The target is a carrier domain-containing protein from Streptomyces, with the sequence: MTTGPLTGGTTEAGTTAADAAGPYPARIAELWSAALGTPVTAAGHDFFADGGDSFQAALATATVRREWGLEITVQLLIDHPVLREYAERVARLVDER

The starting design is a helical minibinder of 87 residues: NFWLELLENIVALAFLAAKAMGLDEEAREEYKERFYERFGDRIDEIAELAEEGGDPEELFKLLKKLHDKIRKWIKEFKKEQKKKKSQ

Predicted structure:
């Protein structure tokens, strides 16, 4: 019956791959969850303070790096261990490609 | 290649740890030389297996083991540096 959100196309108009980076926190939360073996849902989740160790950080970094083809290292996660801040940095890096 | 990226991150952690120790340039060079003397052959072996498309479960175990051995080695290196400072 409804043809879906074609009328909403204007909200998608002009969106580039970089601009489509809006759901980064949700996707990164999924990737962190896989590396940690536990659910990550809160934007305020701190990778290390909430239980992550260095191997899991290396694993999470490799996963994020592969997801978007970024040349990041584990340093990014160490410097920005809170999900929202990490996601903002990742989004910025994707945009700069 | 995911496994090569994980390997790179494990090595990166070792050198971030060196930086955190506050090593001067000479000590950082010694650390680097001793690190690769100790772990270089194993790193090369794992990298080769990852490039050949080795079994993911085996790669995961090898990388975890490498990481754990590197962490132990770093703790020993830290103890050596503290003893040098105390002397």

The site is a mostly helical surface of the target, running from S54 to I78. It combines the nonpolar side chains of F55, A58, L59, A62 and V74 with polar ones such as S54 and Q75 and the basic pair R65 and R66. The binder lays its first helix along this surface, while its third helix meets target S54 and F55. All structures and binding outcomes described here are computed, and none has been tested by experiment. Each round mutates the incumbent, the best design up to that point.

## Round 1: E5→D

Binder E5, in the first helix, lies against target A62 and forms a salt bridge with target R65. What is modeled here is E5→D, and it appears to enhance binding greatly, so the variant becomes the incumbent. D5 keeps the same partners and the salt bridge, leaving the gain unexplained by its contacts. Possibly the shorter acid pairs with the arginine at a smaller cost in flexibility.

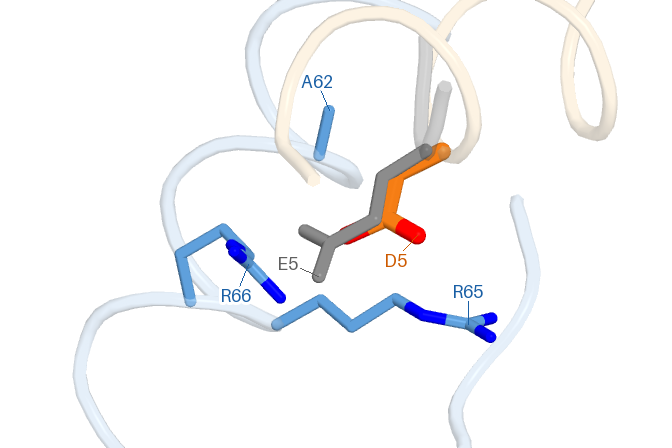
E5→D beside target A62, R65 and R66, with the old side chain in gray, the new one in orange and target residues in blue. Only one of the repeated predictions is pictured each time, with dashes for its possible hydrogen bonds; the text goes by what most predictions agree on, which may be fewer bonds.

## Round 2: L13→Q + F60→R + K64→R

Binder L13, in the first helix, touches target S54 and V74, while F60 and K64 in the third helix rest on target F55. Carrying L13→Q + F60→R + K64→R, the binder is predicted to be severely impaired relative to the incumbent.

Both arginines still touch target F55, now joined by binder L63, and R64 forms a salt bridge with target D53. However, Q13 disengages, and binder N9 loses its hold on target A58 and T61, including a backbone hydrogen bond. A loosened first helix may outweigh the new charge pair, though no single mutation can be blamed.

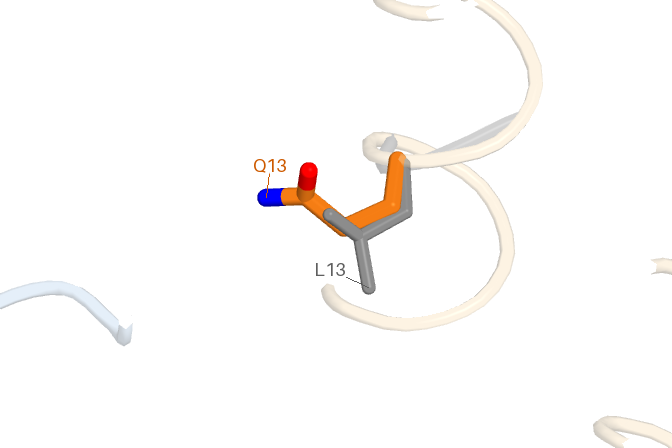
L13→Q, with the old binder laid onto the new pose and no target residue near enough to draw.

## Round 3: N1→D + K64→Y + H67→F

Binder N1 grazes target R66, and binder K64 touches target F55. H67, in the binder's third helix, also touches F55 and hydrogen bonds to its backbone and to target S54. N1→D + K64→Y + H67→F leaves a far weaker binder in the prediction.

D1 has no lasting partner, Y64 and F67 both meet target F55, and F67 also lies against target S54. Phenylalanine cannot replace the histidine's hydrogen bonds, and binder N9 loses its bond to the backbone of target A58. These losses are a plausible cause, although the mutations are not separated.

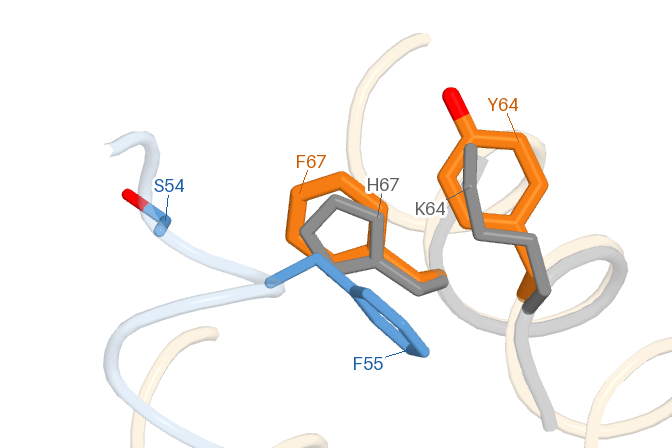
H67→F and K64→Y beside target S54 and F55.

## Round 4: F2→Y

Binder F2, at the start of the first helix, sits against target L59, A62, T63 and R66. F2→Y can be regarded as a large downgrade to predicted binding. Y2 retains target A62 and R66 but gives up L59 and T63. The added hydroxyl probably shifts the ring, since it needs both room and a polar partner.

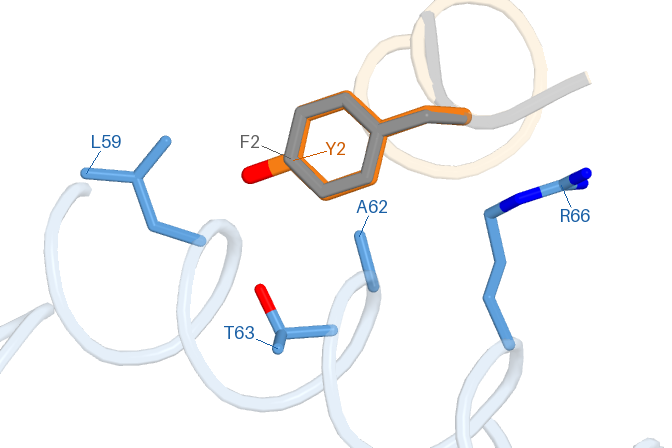
F2→Y among target L59, A62, T63 and R66.

## Round 5: L6→E + E8→Y + K64→L

In the incumbent's first helix, L6 covers target F55, A58 and L59, and E8 only brushes target R65. Binder K64 adjoins target F55. The modeled change is L6→E + E8→Y + K64→L, and it appears to impair binding severely. The variant cannot be placed reliably on the target, so its contacts are unknown. Burying a carboxylate at position 6 is a likely penalty, but the other mutations may contribute.

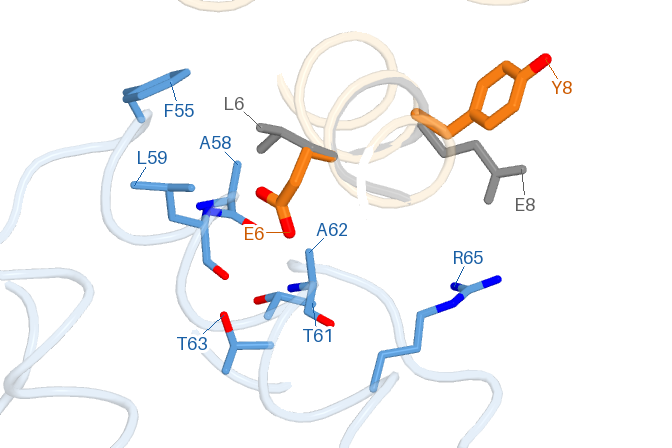
L6→E and E8→Y, laid onto the earlier design's pose, with target F55, A58, L59 and R65 among the residues drawn.

## Round 6: K64→L

K64→L is now made alone, replacing the binder lysine that lies against target F55. With it, the binder is predicted to be impaired relative to the incumbent, though less than in round 5. L64 still touches F55, so the contacts do not explain the loss. The positive charge may be useful near target D53, which an arginine here reaches in round 2.

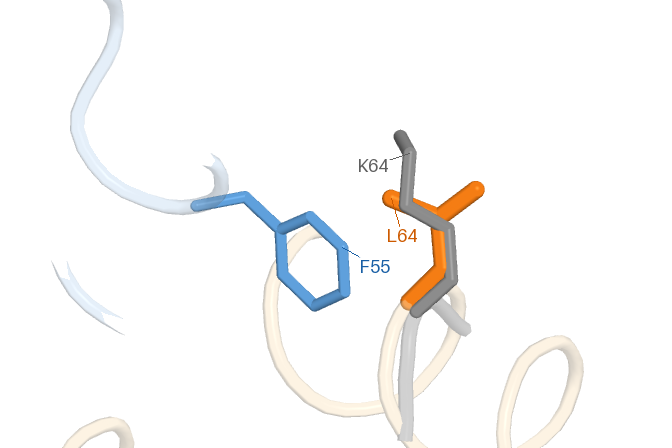
K64→L beside target F55.

## Round 7: L16→Q

Binder L16, farther along the first helix, leans on target Q75. L16→Q leaves the design a much weaker binder by computation. No dependable bound arrangement emerges. Although target Q75 is polar, its neighbors V74 and I78 are not, and an amide probably suits this patch less well than a hydrocarbon side chain.

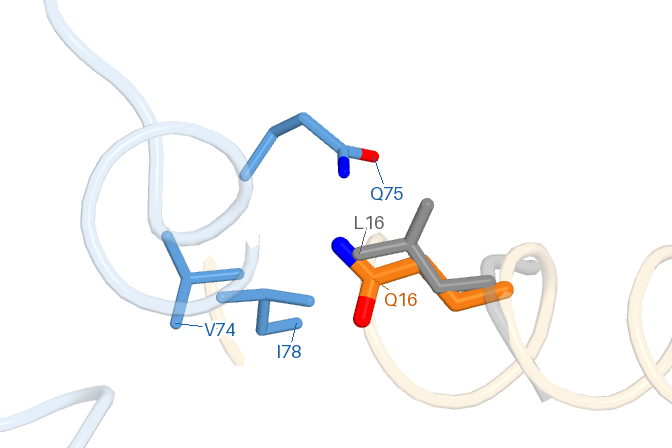
L16→Q, laid onto the earlier design's pose, near target V74, Q75 and I78.

## Round 8: F2→L + L6→W + L16→V

Binder F2 contacts target L59, A62, T63 and R66; binder L6 contacts target F55, A58 and L59; and binder L16 contacts target Q75. F2→L + L6→W + L16→V amounts to a major downgrade to predicted binding. The model gives no trustworthy complex, even though all three positions stay hydrophobic. Shape therefore seems to matter: tryptophan may crowd position 6, or leucine may underfill position 2, but the individual effects are unresolved.

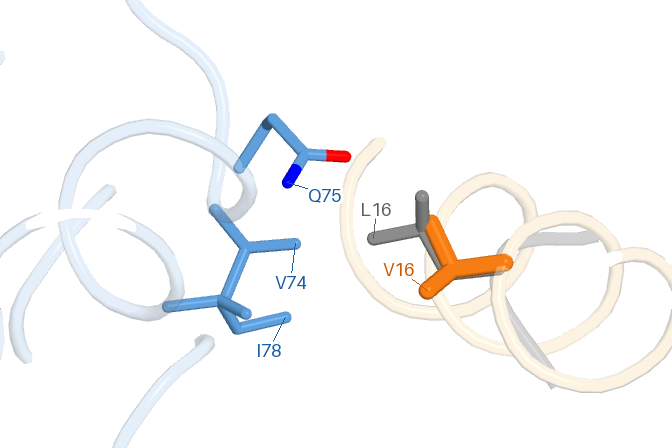
L16→V, laid onto the earlier design's pose, near target V74, Q75 and I78.

## Round 9: H67→R

Binder H67 hydrogen bonds to target S54 and the backbone of target F55. When H67→R is modeled, it appears to impair binding greatly. The binder's position on the target becomes uncertain. Arginine can donate hydrogen bonds, but it is probably too long to reproduce those of the compact histidine ring. A need for precisely placed polar atoms would also fit the result with phenylalanine in round 3.

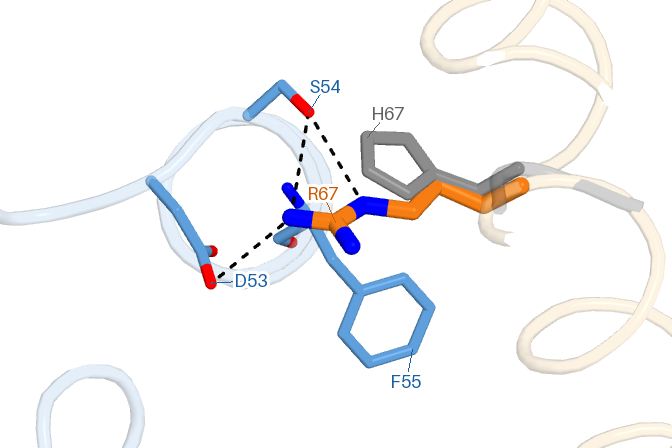
H67→R beside target D53, S54 and F55.

## Round 10: K64→E

K64→E reverses the charge of the binder lysine alongside target F55. Carrying it, the binder is expected to bind less well than the incumbent. E64 preserves the contact with F55. Since leucine and glutamate both keep this contact and both fall short, the lysine's charge may be what helps, perhaps through attraction to target D53.

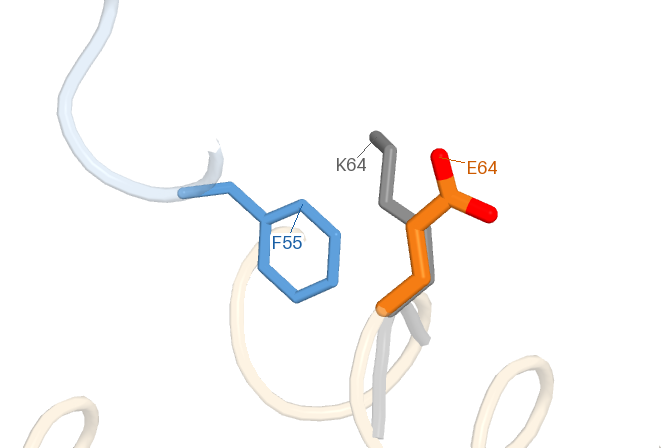
K64→E beside target F55.

## Round 11: R71→A

Binder R71, a helical turn beyond H67, makes only glancing contact with target S54. R71→A leaves an about equally good binder in the prediction, and the incumbent is retained. A71 does not engage the target, and the arginine's marginal contact seems to contribute little.

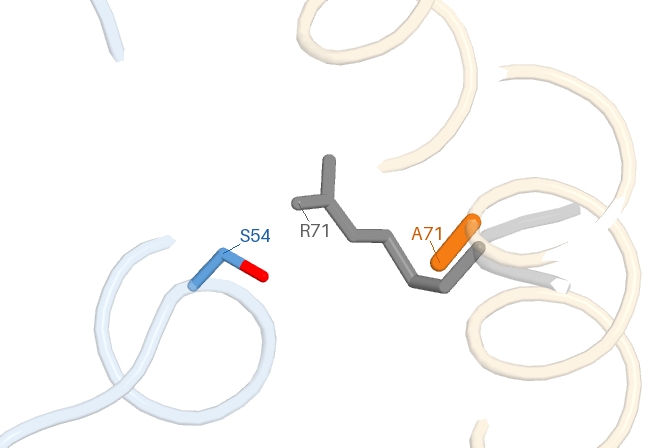
R71→A near target S54.

## Round 12: L16→I

Binder L16, resting on target Q75, is exchanged for its isomer. L16→I can be read as an upgrade to predicted binding, and it joins D5 in the incumbent. I16 keeps target Q75 and also reaches target I78. Branching closer to the backbone apparently puts nonpolar surface where this patch can use it, in keeping with the poor result for glutamine.

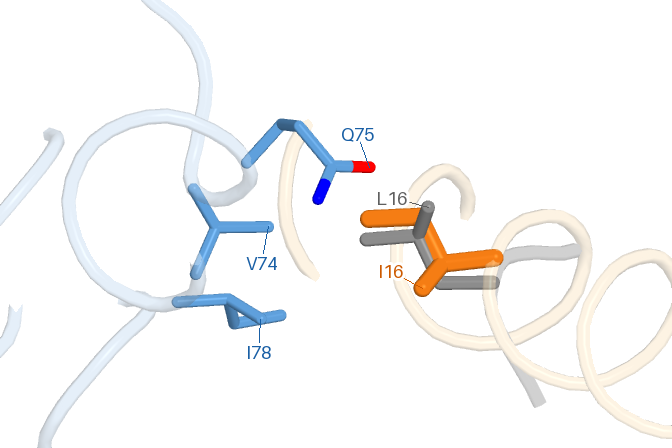
L16→I beside target V74, Q75 and I78.

## Round 13: E29→R

Binder E29 lies in the second helix and has no persistent partner on the target. The model for E29→R suggests that binding is essentially unaffected, and the mutation is not kept. R29 likewise stays out of the interface, which probably explains why the charge reversal is tolerated.

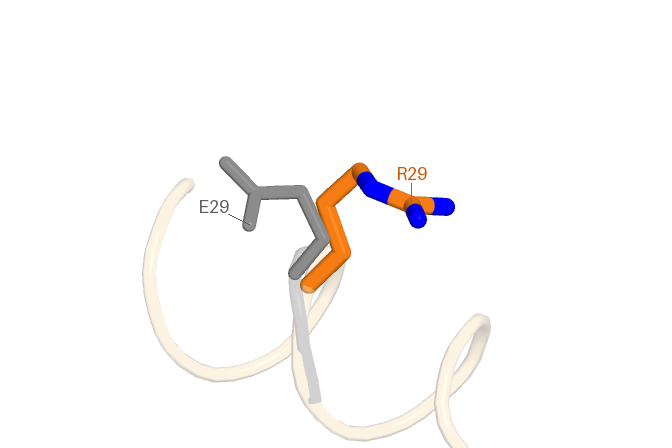
E29→R, with no target residue near enough to draw.

## Round 14: F2→R

In the current incumbent, F2 nestles against target L59, A62 and T63. Bearing F2→R, the binder is predicted to be greatly impaired by comparison. No reliable docking is obtained. A flexible, charged side chain is presumably a poor cover for this largely nonpolar patch, where even tyrosine fares badly.

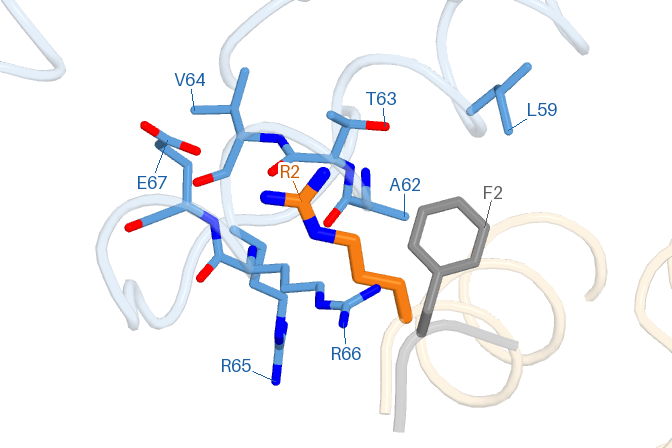
F2→R, laid onto the earlier design's pose, with target L59, A62, T63 and R66 among the residues drawn.

## Round 15: I10→W

Binder I10 meets target F55 from the first helix. I10→W leaves a far weaker binder in the model, with a bound geometry too uncertain to interpret. Because binder F60, K64 and H67 also gather around target F55, there is probably no room for a bulky indole.

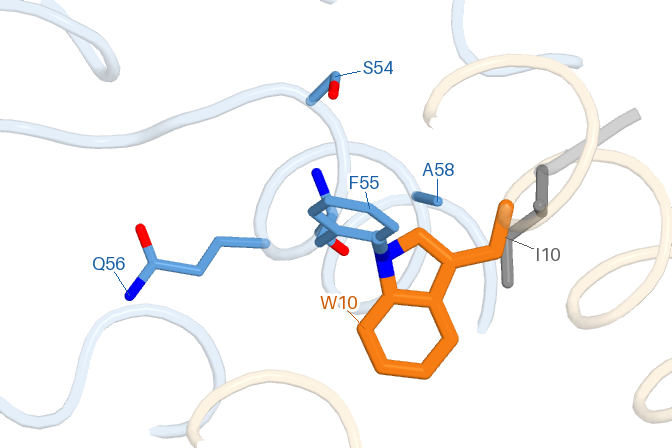
I10→W beside target S54, F55, Q56 and A58.

## Round 16: N1→S + I16→V + S86→A

Binder I16 touches target Q75 and I78, whereas N1 and S86, at opposite ends of the binder, make no regular contact. N1→S + I16→V + S86→A counts as an upgrade to predicted binding, and all three mutations pass into the incumbent.

V16 keeps both partners, and S1 and A86 remain outside the interface. Elsewhere, binder F2 regains target R66 and binder N9 gains target T73, while binder L6 loses target F55. The smaller valine may let the first helix settle differently, but the gain cannot be assigned to it alone. Its acceptance here does suggest that the loss in round 8 owes more to the changes at positions 2 and 6.

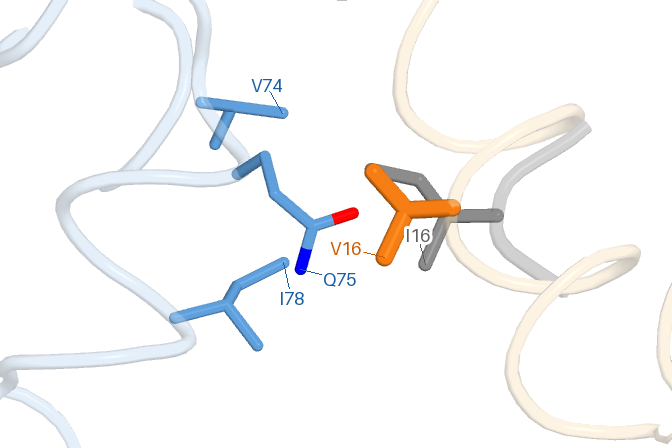
I16→V beside target V74, Q75 and I78.

## Round 17: E8→R

In this incumbent, binder E8 forms a salt bridge with target R65. What is modeled is E8→R, and it appears to impair binding sharply. R8 brings a positive charge close to R65, so the likely cause is that repulsion replaces attraction.

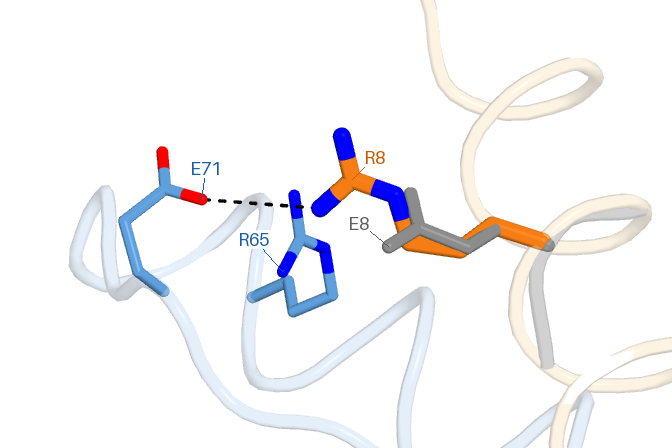
E8→R near target R65 and E71, with the old binder laid onto the new pose.

## Round 18: E51→R

Binder E51, in the second helix, does not consistently touch the target. Carrying E51→R, the binder is about unchanged in predicted binding, and the incumbent stands. R51 finds no partner either, suggesting that charge matters little here, as at position 29.

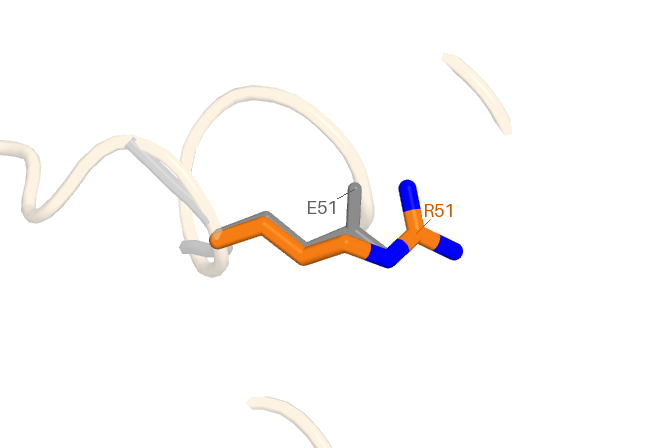
E51→R, with no target residue near enough to draw.

## The resulting design

The best design comes from round 16. It carries N1→S + E5→D + L16→V + S86→A relative to the start and is predicted to bind far better, with a confidently modeled interface.

Its sequence is: SFWLDLLENIVALAFVAAKAMGLDEEAREEYKERFYERFGDRIDEIAELAEEGGDPEELFKLLKKLHDKIRKWIKEFKKEQKKKKAQ

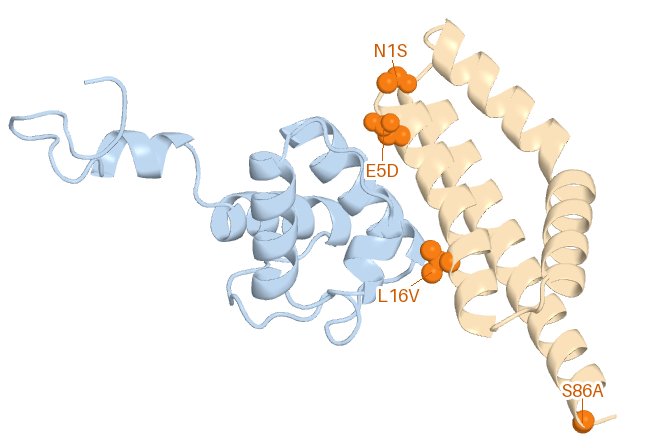
The final complex, with the target in pale blue, the binder in pale orange and side chains that differ from the start as orange spheres.

## What the target favors

The predictions favor a first helix with closely fitted nonpolar side chains: phenylalanine at binder position 2 against target L59, A62 and R66, leucine at 6 against target A58 and L59, and isoleucine at 10 against target F55. Position 16 does best with a β-branched residue, valine or isoleucine, that reaches target Q75 and I78. Binder L13 covers target S54 and V74, and binder N9 hydrogen bonds to the backbone of V74 in the final model, though neither is tested alone.

Opposite target R65, the predictions favor acids, with aspartate at binder position 5 and glutamate at 8. Around target F55, the favored third helix keeps histidine at 67 for its hydrogen bonds, lysine at 64 and, on less direct evidence, phenylalanine at 60.

The changes to avoid are polar or charged groups at the nonpolar positions, tryptophan at 10 and probably at 6, a positive charge facing target R65, and replacement of binder H67 or K64. Binder positions 29, 51 and 71 accept the substitutions tried, with little effect on predicted binding.